The target is a DUF3795 domain-containing protein: MTDEEIKESIAPCGLCCETCFAHVDGDIRTLSLKLKEKLGNFHLNAKRFETLLENPIFSKYPDFKEMLDYFAAENCRGCRNEQCKLFRNCGIRKCHQEKQIDFCYQCDRFPCEKTNFDPGLHKAWVIINEKIRTIGIEPYCQGARTRCRYP

The starting design was a 74-residue minibinder: GEPTKEEARAEVDSAPPDEEGFAIWYAAEHAIMGGEAHAEALVDLVRDDPSNRETVEYYLDDDETELREALRAQ

The site combined a helical stretch of the target, including Lys123, Ala124, Ile127, Ile128 and Lys131, with a loop carrying Arg147, Cys148 and Pro151. The binder faced it with helix 2, part of helix 4 and the loop that follows. All structures and binding effects described here were computed, and none was measured in an experiment.

The first design, His30Tyr+Asp61Trp, had lower predicted affinity than the start. The binder's His30 had rested against target Ile127, and its Asp61 had formed salt bridges with target Lys131 and Arg147. The variant could not be placed reliably on the target, and neither mutation could be blamed alone.

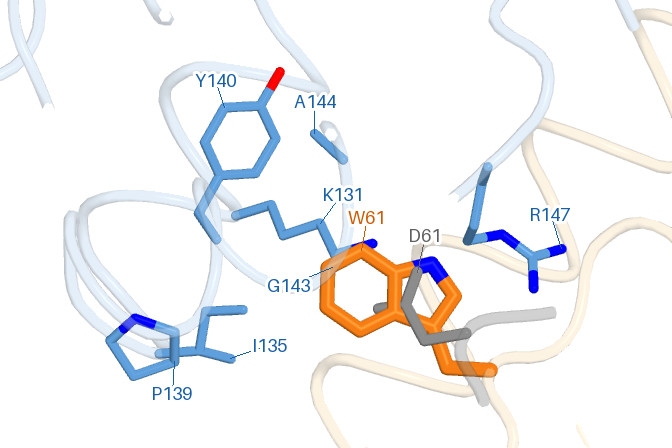
Asp61Trp near target Lys131, Ile135 and Arg147, with the old side chain in gray, the new one in orange and target residues in blue. Dashes in these pictures mark polar contacts in a single prediction; the text goes by what most predictions agree on, which may be fewer bonds.

Under Ile32Ser+Asp62Pro, predicted affinity went up sharply. On helix 2, Ile32 had packed against target Lys131, whereas the smaller, polar serine hydrogen-bonded to it. In the binder's loop, Asp62 had only grazed target Thr146, while proline settled against target Gly143 and may also have stiffened the loop. Binder Tyr59 gained contact with target Cys148. The credit could not be divided, and both mutations were carried forward.

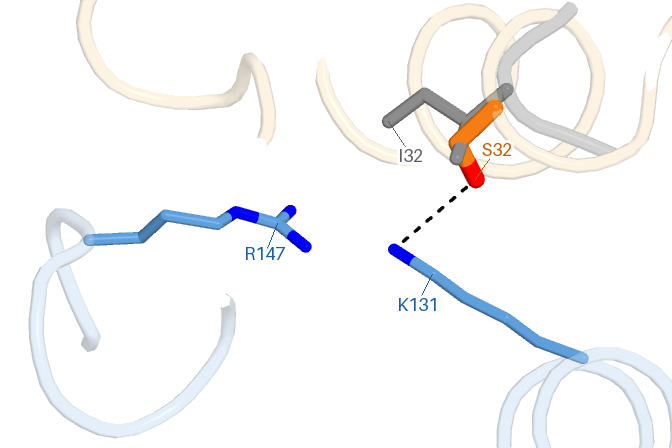
Ile32Ser beside target Lys131 and Arg147.

The Trp25Leu+Ser32His change hurt predicted binding badly. Trp25, on helix 2, had spanned target Ala124, Ile127, Ile128 and Pro151, but leucine merely brushed Ala124 and Arg147. Binder His32 kept a hydrogen bond to target Lys131 and packed against it too, which made the missing tryptophan the likelier cause.

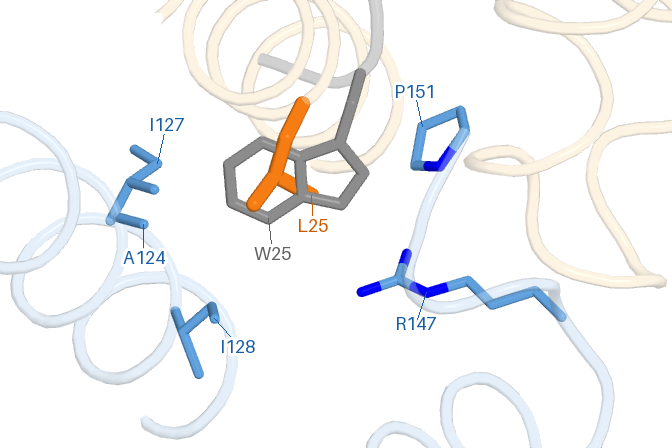
Trp25Leu with target Ala124, Ile127, Ile128 and Pro151.

The Met33Glu+Tyr59Val variant was predicted to perform far worse than the best design so far. Met33, on helix 2, had lain across target Ile127, Glu130, Lys131 and Thr134. Tyr59, on helix 4, had touched target Cys148 and Pro151 and hydrogen-bonded through its backbone to Arg147. No dependable model of the complex emerged, though a new negative charge near target Glu130 was a plausible liability.

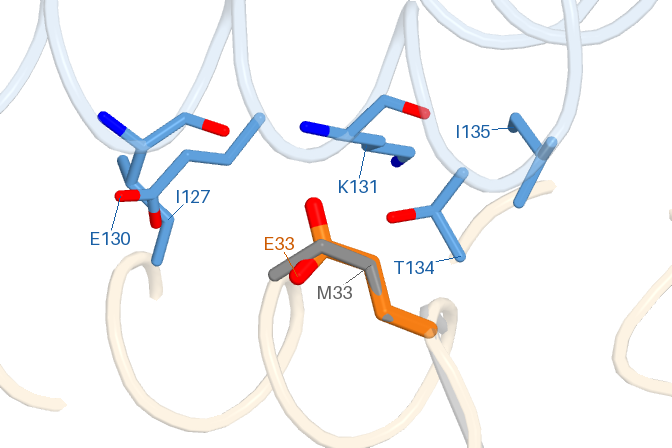
Met33Glu overlaid on the earlier design's pose, near target Ile127, Glu130, Lys131 and Thr134.

What Trp25Phe produced was much weaker predicted binding. Phenylalanine still reached target Ala124, Ile128 and Pro151, but it lost Ile127. Being aromatic was apparently not enough: this hydrophobic patch seemed to need the breadth of tryptophan's fused rings.

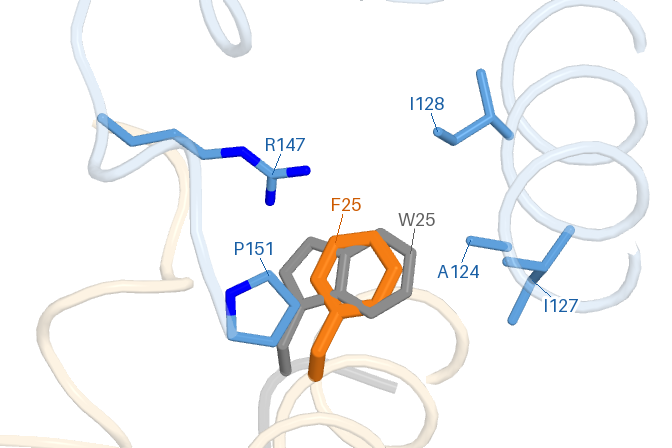
Trp25Phe with target Ala124, Ile127, Ile128 and Pro151.

Asp61Phe was computed to roughly preserve affinity. This loop position gave up its salt bridges to target Lys131 and Arg147 and instead packed against both, along with Ile135, Tyr140, Gly143 and Ala144. The new packing may have offset the lost charge pairing, but with no clear gain, Asp61 stayed.

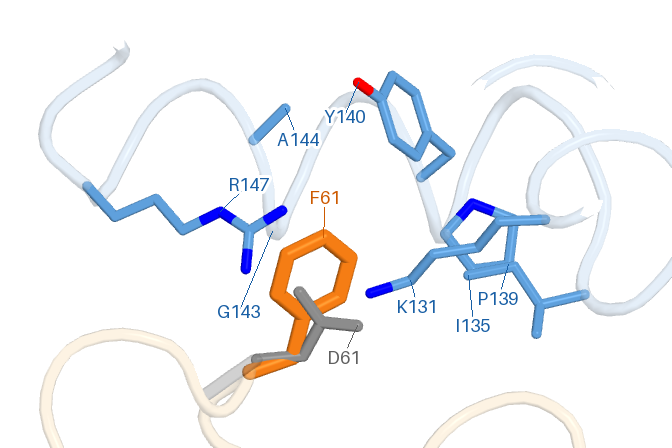
Asp61Phe among target Lys131, Ile135, Tyr140 and Arg147.

With Leu60Trp, predicted affinity was greatly diminished versus the best design so far. Leu60, in the binder's loop, had scarcely reached target Arg147, and tryptophan found no lasting contact. Elsewhere, binder Phe22 lost its packing on target Lys123 and Ala124, and binder Asp61 lost its salt bridge to Arg147. The bulky ring may have changed how the whole binder sat.

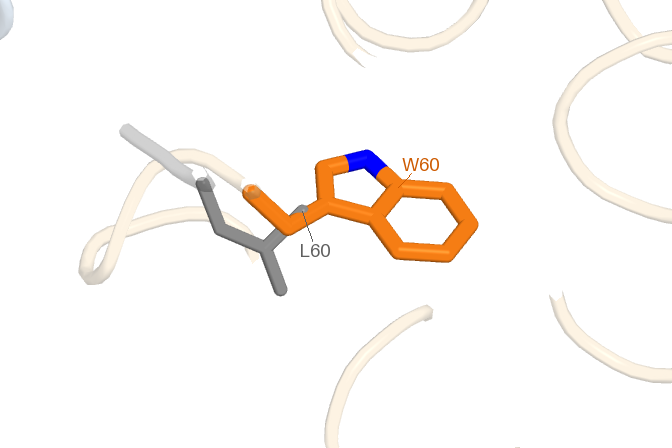
Leu60Trp, with no target residue near enough to draw.

Under Tyr58Arg, modelled affinity went up, and the mutation was carried forward. Both residues at this helix 4 position packed against target Cys148, and the swap actually removed a hydrogen bond between the two backbones there. The contacts did not explain the gain.

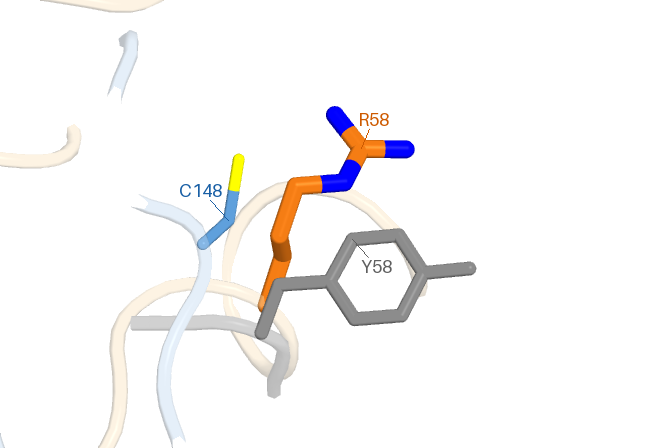
Tyr58Arg beside target Cys148.

The Glu36Arg change was about neutral for predicted binding and was not kept. Neither side chain at this helix 3 position made steady contact with the target, which probably explains why even a charge reversal mattered so little.

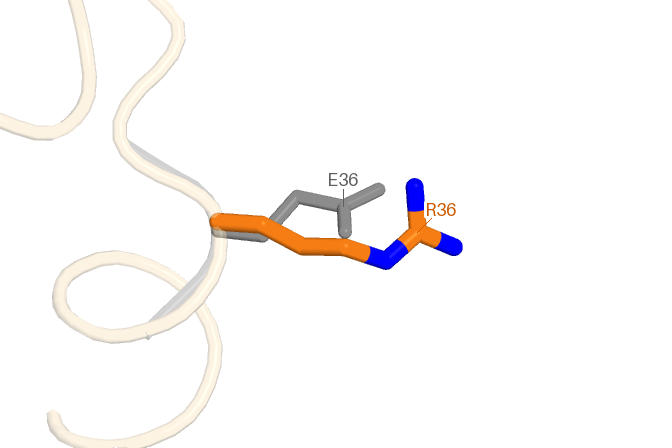
Glu36Arg, with no target residue within drawing range.

The Ala23Val+Ile24Leu variant was predicted to perform worse than the best design so far. Neither position engaged the target steadily, before or after. Binder Arg58 gained a backbone hydrogen bond with target Cys148, but binder Phe22 lost contact with target Ala124. The reshaped side chains may have nudged helix 2, on which they sat.

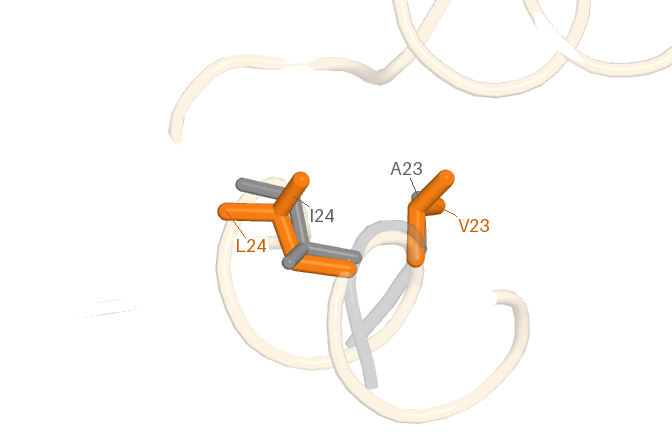
Ala23Val+Ile24Leu, with no target residue close enough to show.

What Tyr26Asp+Tyr59Trp produced was weaker modelled binding. On helix 2, Asp26 replaced tyrosine's packing on target Lys123 with a salt bridge and still touched Ile127. Binder Trp59 kept the old contacts and added target Cys148, Arg149 and Tyr150. However, binder Met33 lost touch with target Ile127, so poorer packing along the target's helix may have outweighed the additions.

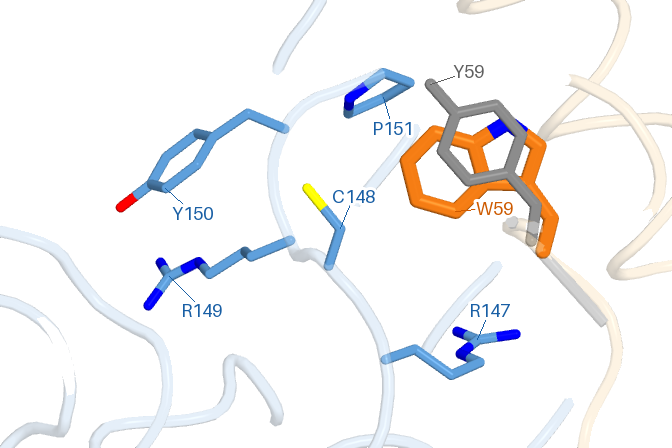
Tyr59Trp alongside target Arg147 through Pro151.

Arg58Glu was computed to lower affinity. The binder's arginine had packed against target Cys148, while glutamate only skimmed Cys148 and Arg147. A negative charge might look attractive near the target's arginine, but it apparently did not make up for the lost packing.

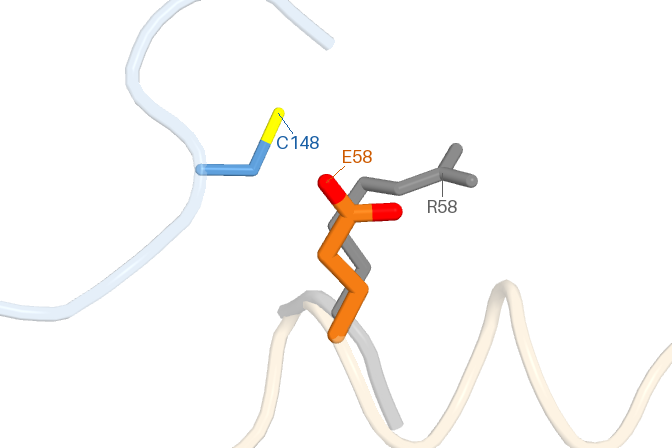
Arg58Glu beside target Cys148.

With Glu29Ala+Met33Val, predicted affinity fell far below that of the best design so far. On helix 2, Ala29 still touched target Ile127 but could not replace glutamate's salt bridges to Lys131 and Arg147. The binder's shorter Val33 kept target Lys131 and Thr134 while losing Ile127 and Glu130, and binder Tyr59 lost its backbone bond to Arg147. Either mutation, or both, could have driven the drop.

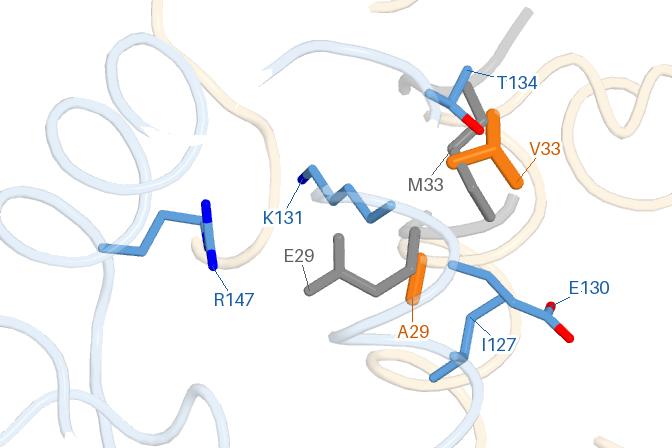
Glu29Ala+Met33Val with target Ile127, Glu130, Lys131, Thr134 and Arg147.

Under Met33Arg, expected affinity went down steeply, and the binder's placement became uncertain. Arginine is long and flexible like methionine, but its charged tip probably suited the surface between target Ile127 and Lys131 poorly, even with Glu130 nearby.

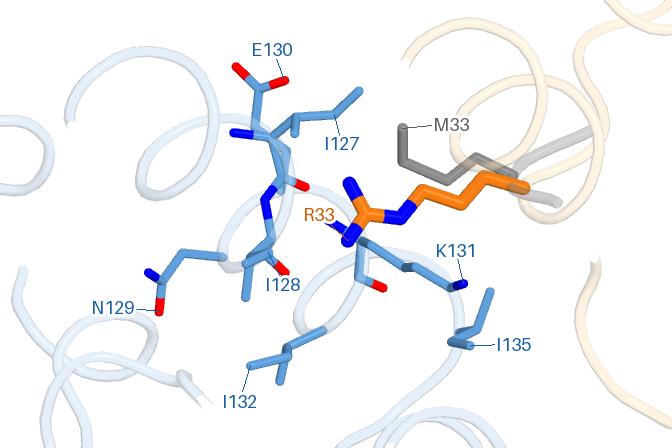
Met33Arg overlaid on the earlier design's pose, near target Ile127, Glu130 and Lys131.

The Trp25Asn change hurt modelled binding severely. Asparagine hydrogen-bonded to target Arg147 and kept contact with Pro151, but no longer packed against Ala124, Ile127 or Ile128. A polar contact seemed a poor trade for that hydrophobic coverage.

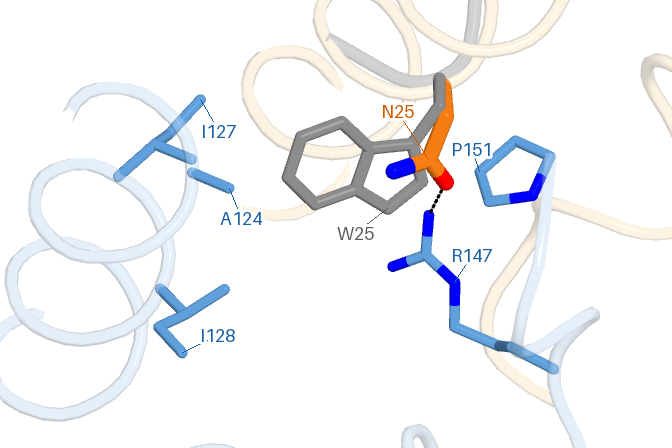
Trp25Asn with target Ala124, Ile127, Ile128, Arg147 and Pro151.

The Tyr59Val+Asp61Gln variant was predicted to perform on par with the best design so far, and was not adopted. Valine retained the backbone hydrogen bond to target Arg147 and the packing on Pro151. Glutamine exchanged aspartate's salt bridges for hydrogen bonds to target Lys131 and the backbone of Pro139. This tolerance of valine suggested that Met33Glu had been the main problem in the earlier pairing.

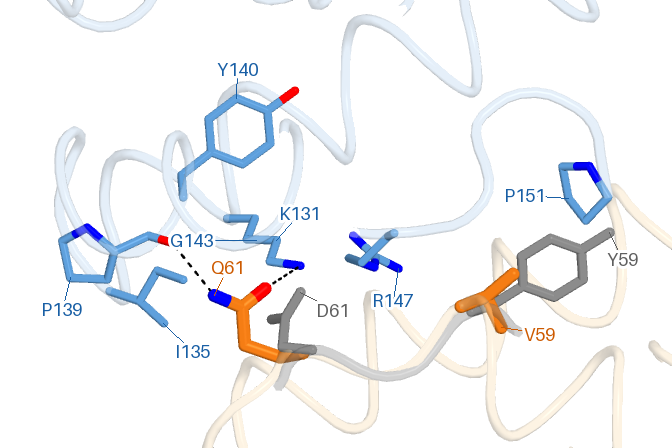
Tyr59Val+Asp61Gln with target Lys131, Pro139, Arg147 and Pro151.

What Asp61Asn produced was far weaker predicted binding, with no trustworthy bound structure. Asparagine lacks the charge that had paired with target Lys131 and Arg147. Yet uncharged phenylalanine and glutamine had been tolerated, so charge alone could not account for the loss, which remained unexplained.

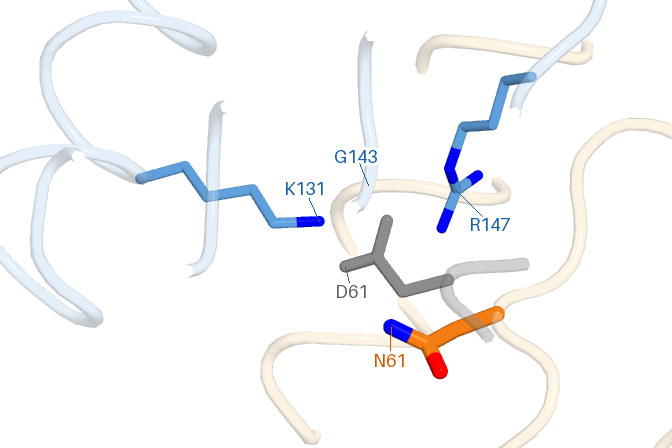
Asp61Asn near target Lys131, Gly143 and Arg147.

Trp25Ile+Met33Asn was computed to lower affinity greatly. It shrank one hydrophobic side chain on helix 2 and made another polar, where both had packed against target Ile127. The complex was too uncertain to read new contacts from, but the result agreed with the other mutations at these positions.

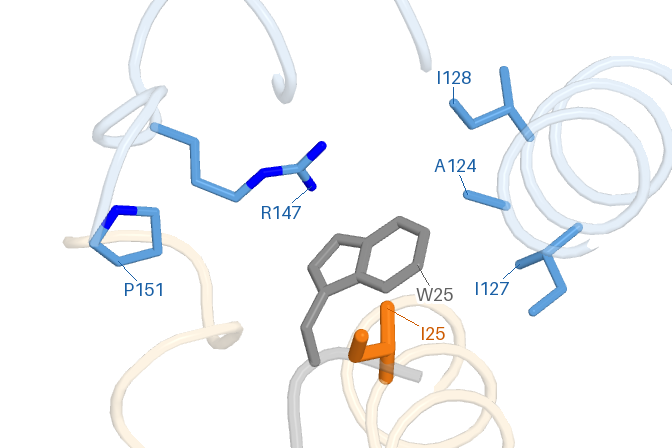
Trp25Ile with target Ala124, Ile127, Ile128 and Pro151.

The best design overall carried Ile32Ser+Tyr58Arg+Asp62Pro, ranked far above the start and had a confidently predicted interface: GEPTKEEARAEVDSAPPDEEGFAIWYAAEHASMGGEAHAEALVDLVRDDPSNRETVERYLDPDETELREALRAQ

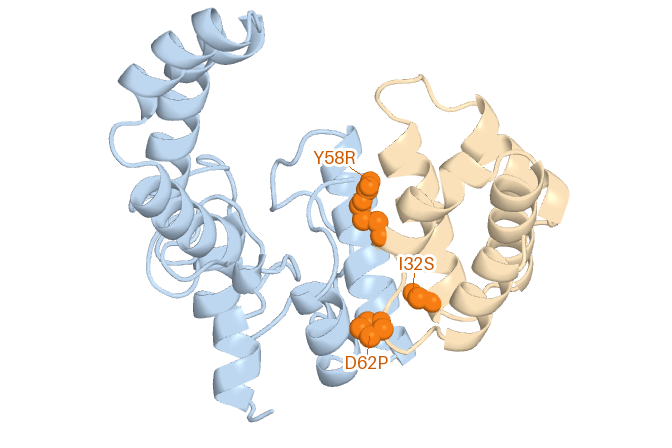
The final complex, with the target in pale blue, the binder in pale orange and the side chains of Ile32Ser+Tyr58Arg+Asp62Pro as orange spheres.

Against this target, the predictions favored a binder anchored by helix 2, with the broad ring of Trp25 bridging the target's helix and Pro151, and the long, uncharged Met33 reaching from target Ile127 to Thr134. Every design that replaced either fared far worse. Binder Phe22, Tyr26 and His30 added packing nearby, and Glu29 paired with target Lys131 and Arg147, though none was tested alone. A small polar serine at binder position 32 and a proline at 62 were favored as a pair.

On helix 4, the predictions preferred arginine at 58 over tyrosine or glutamate, while position 59 kept its contacts even as valine. Loop position 61 accepted aspartate, phenylalanine or, alongside Val59, glutamine, but not asparagine. The other things to avoid, by these predictions, were a smaller side chain at 25, a charged or shorter one at 33, tryptophan at 60, and changing 23 and 24 together to valine and leucine, even though neither held steady contact with the target.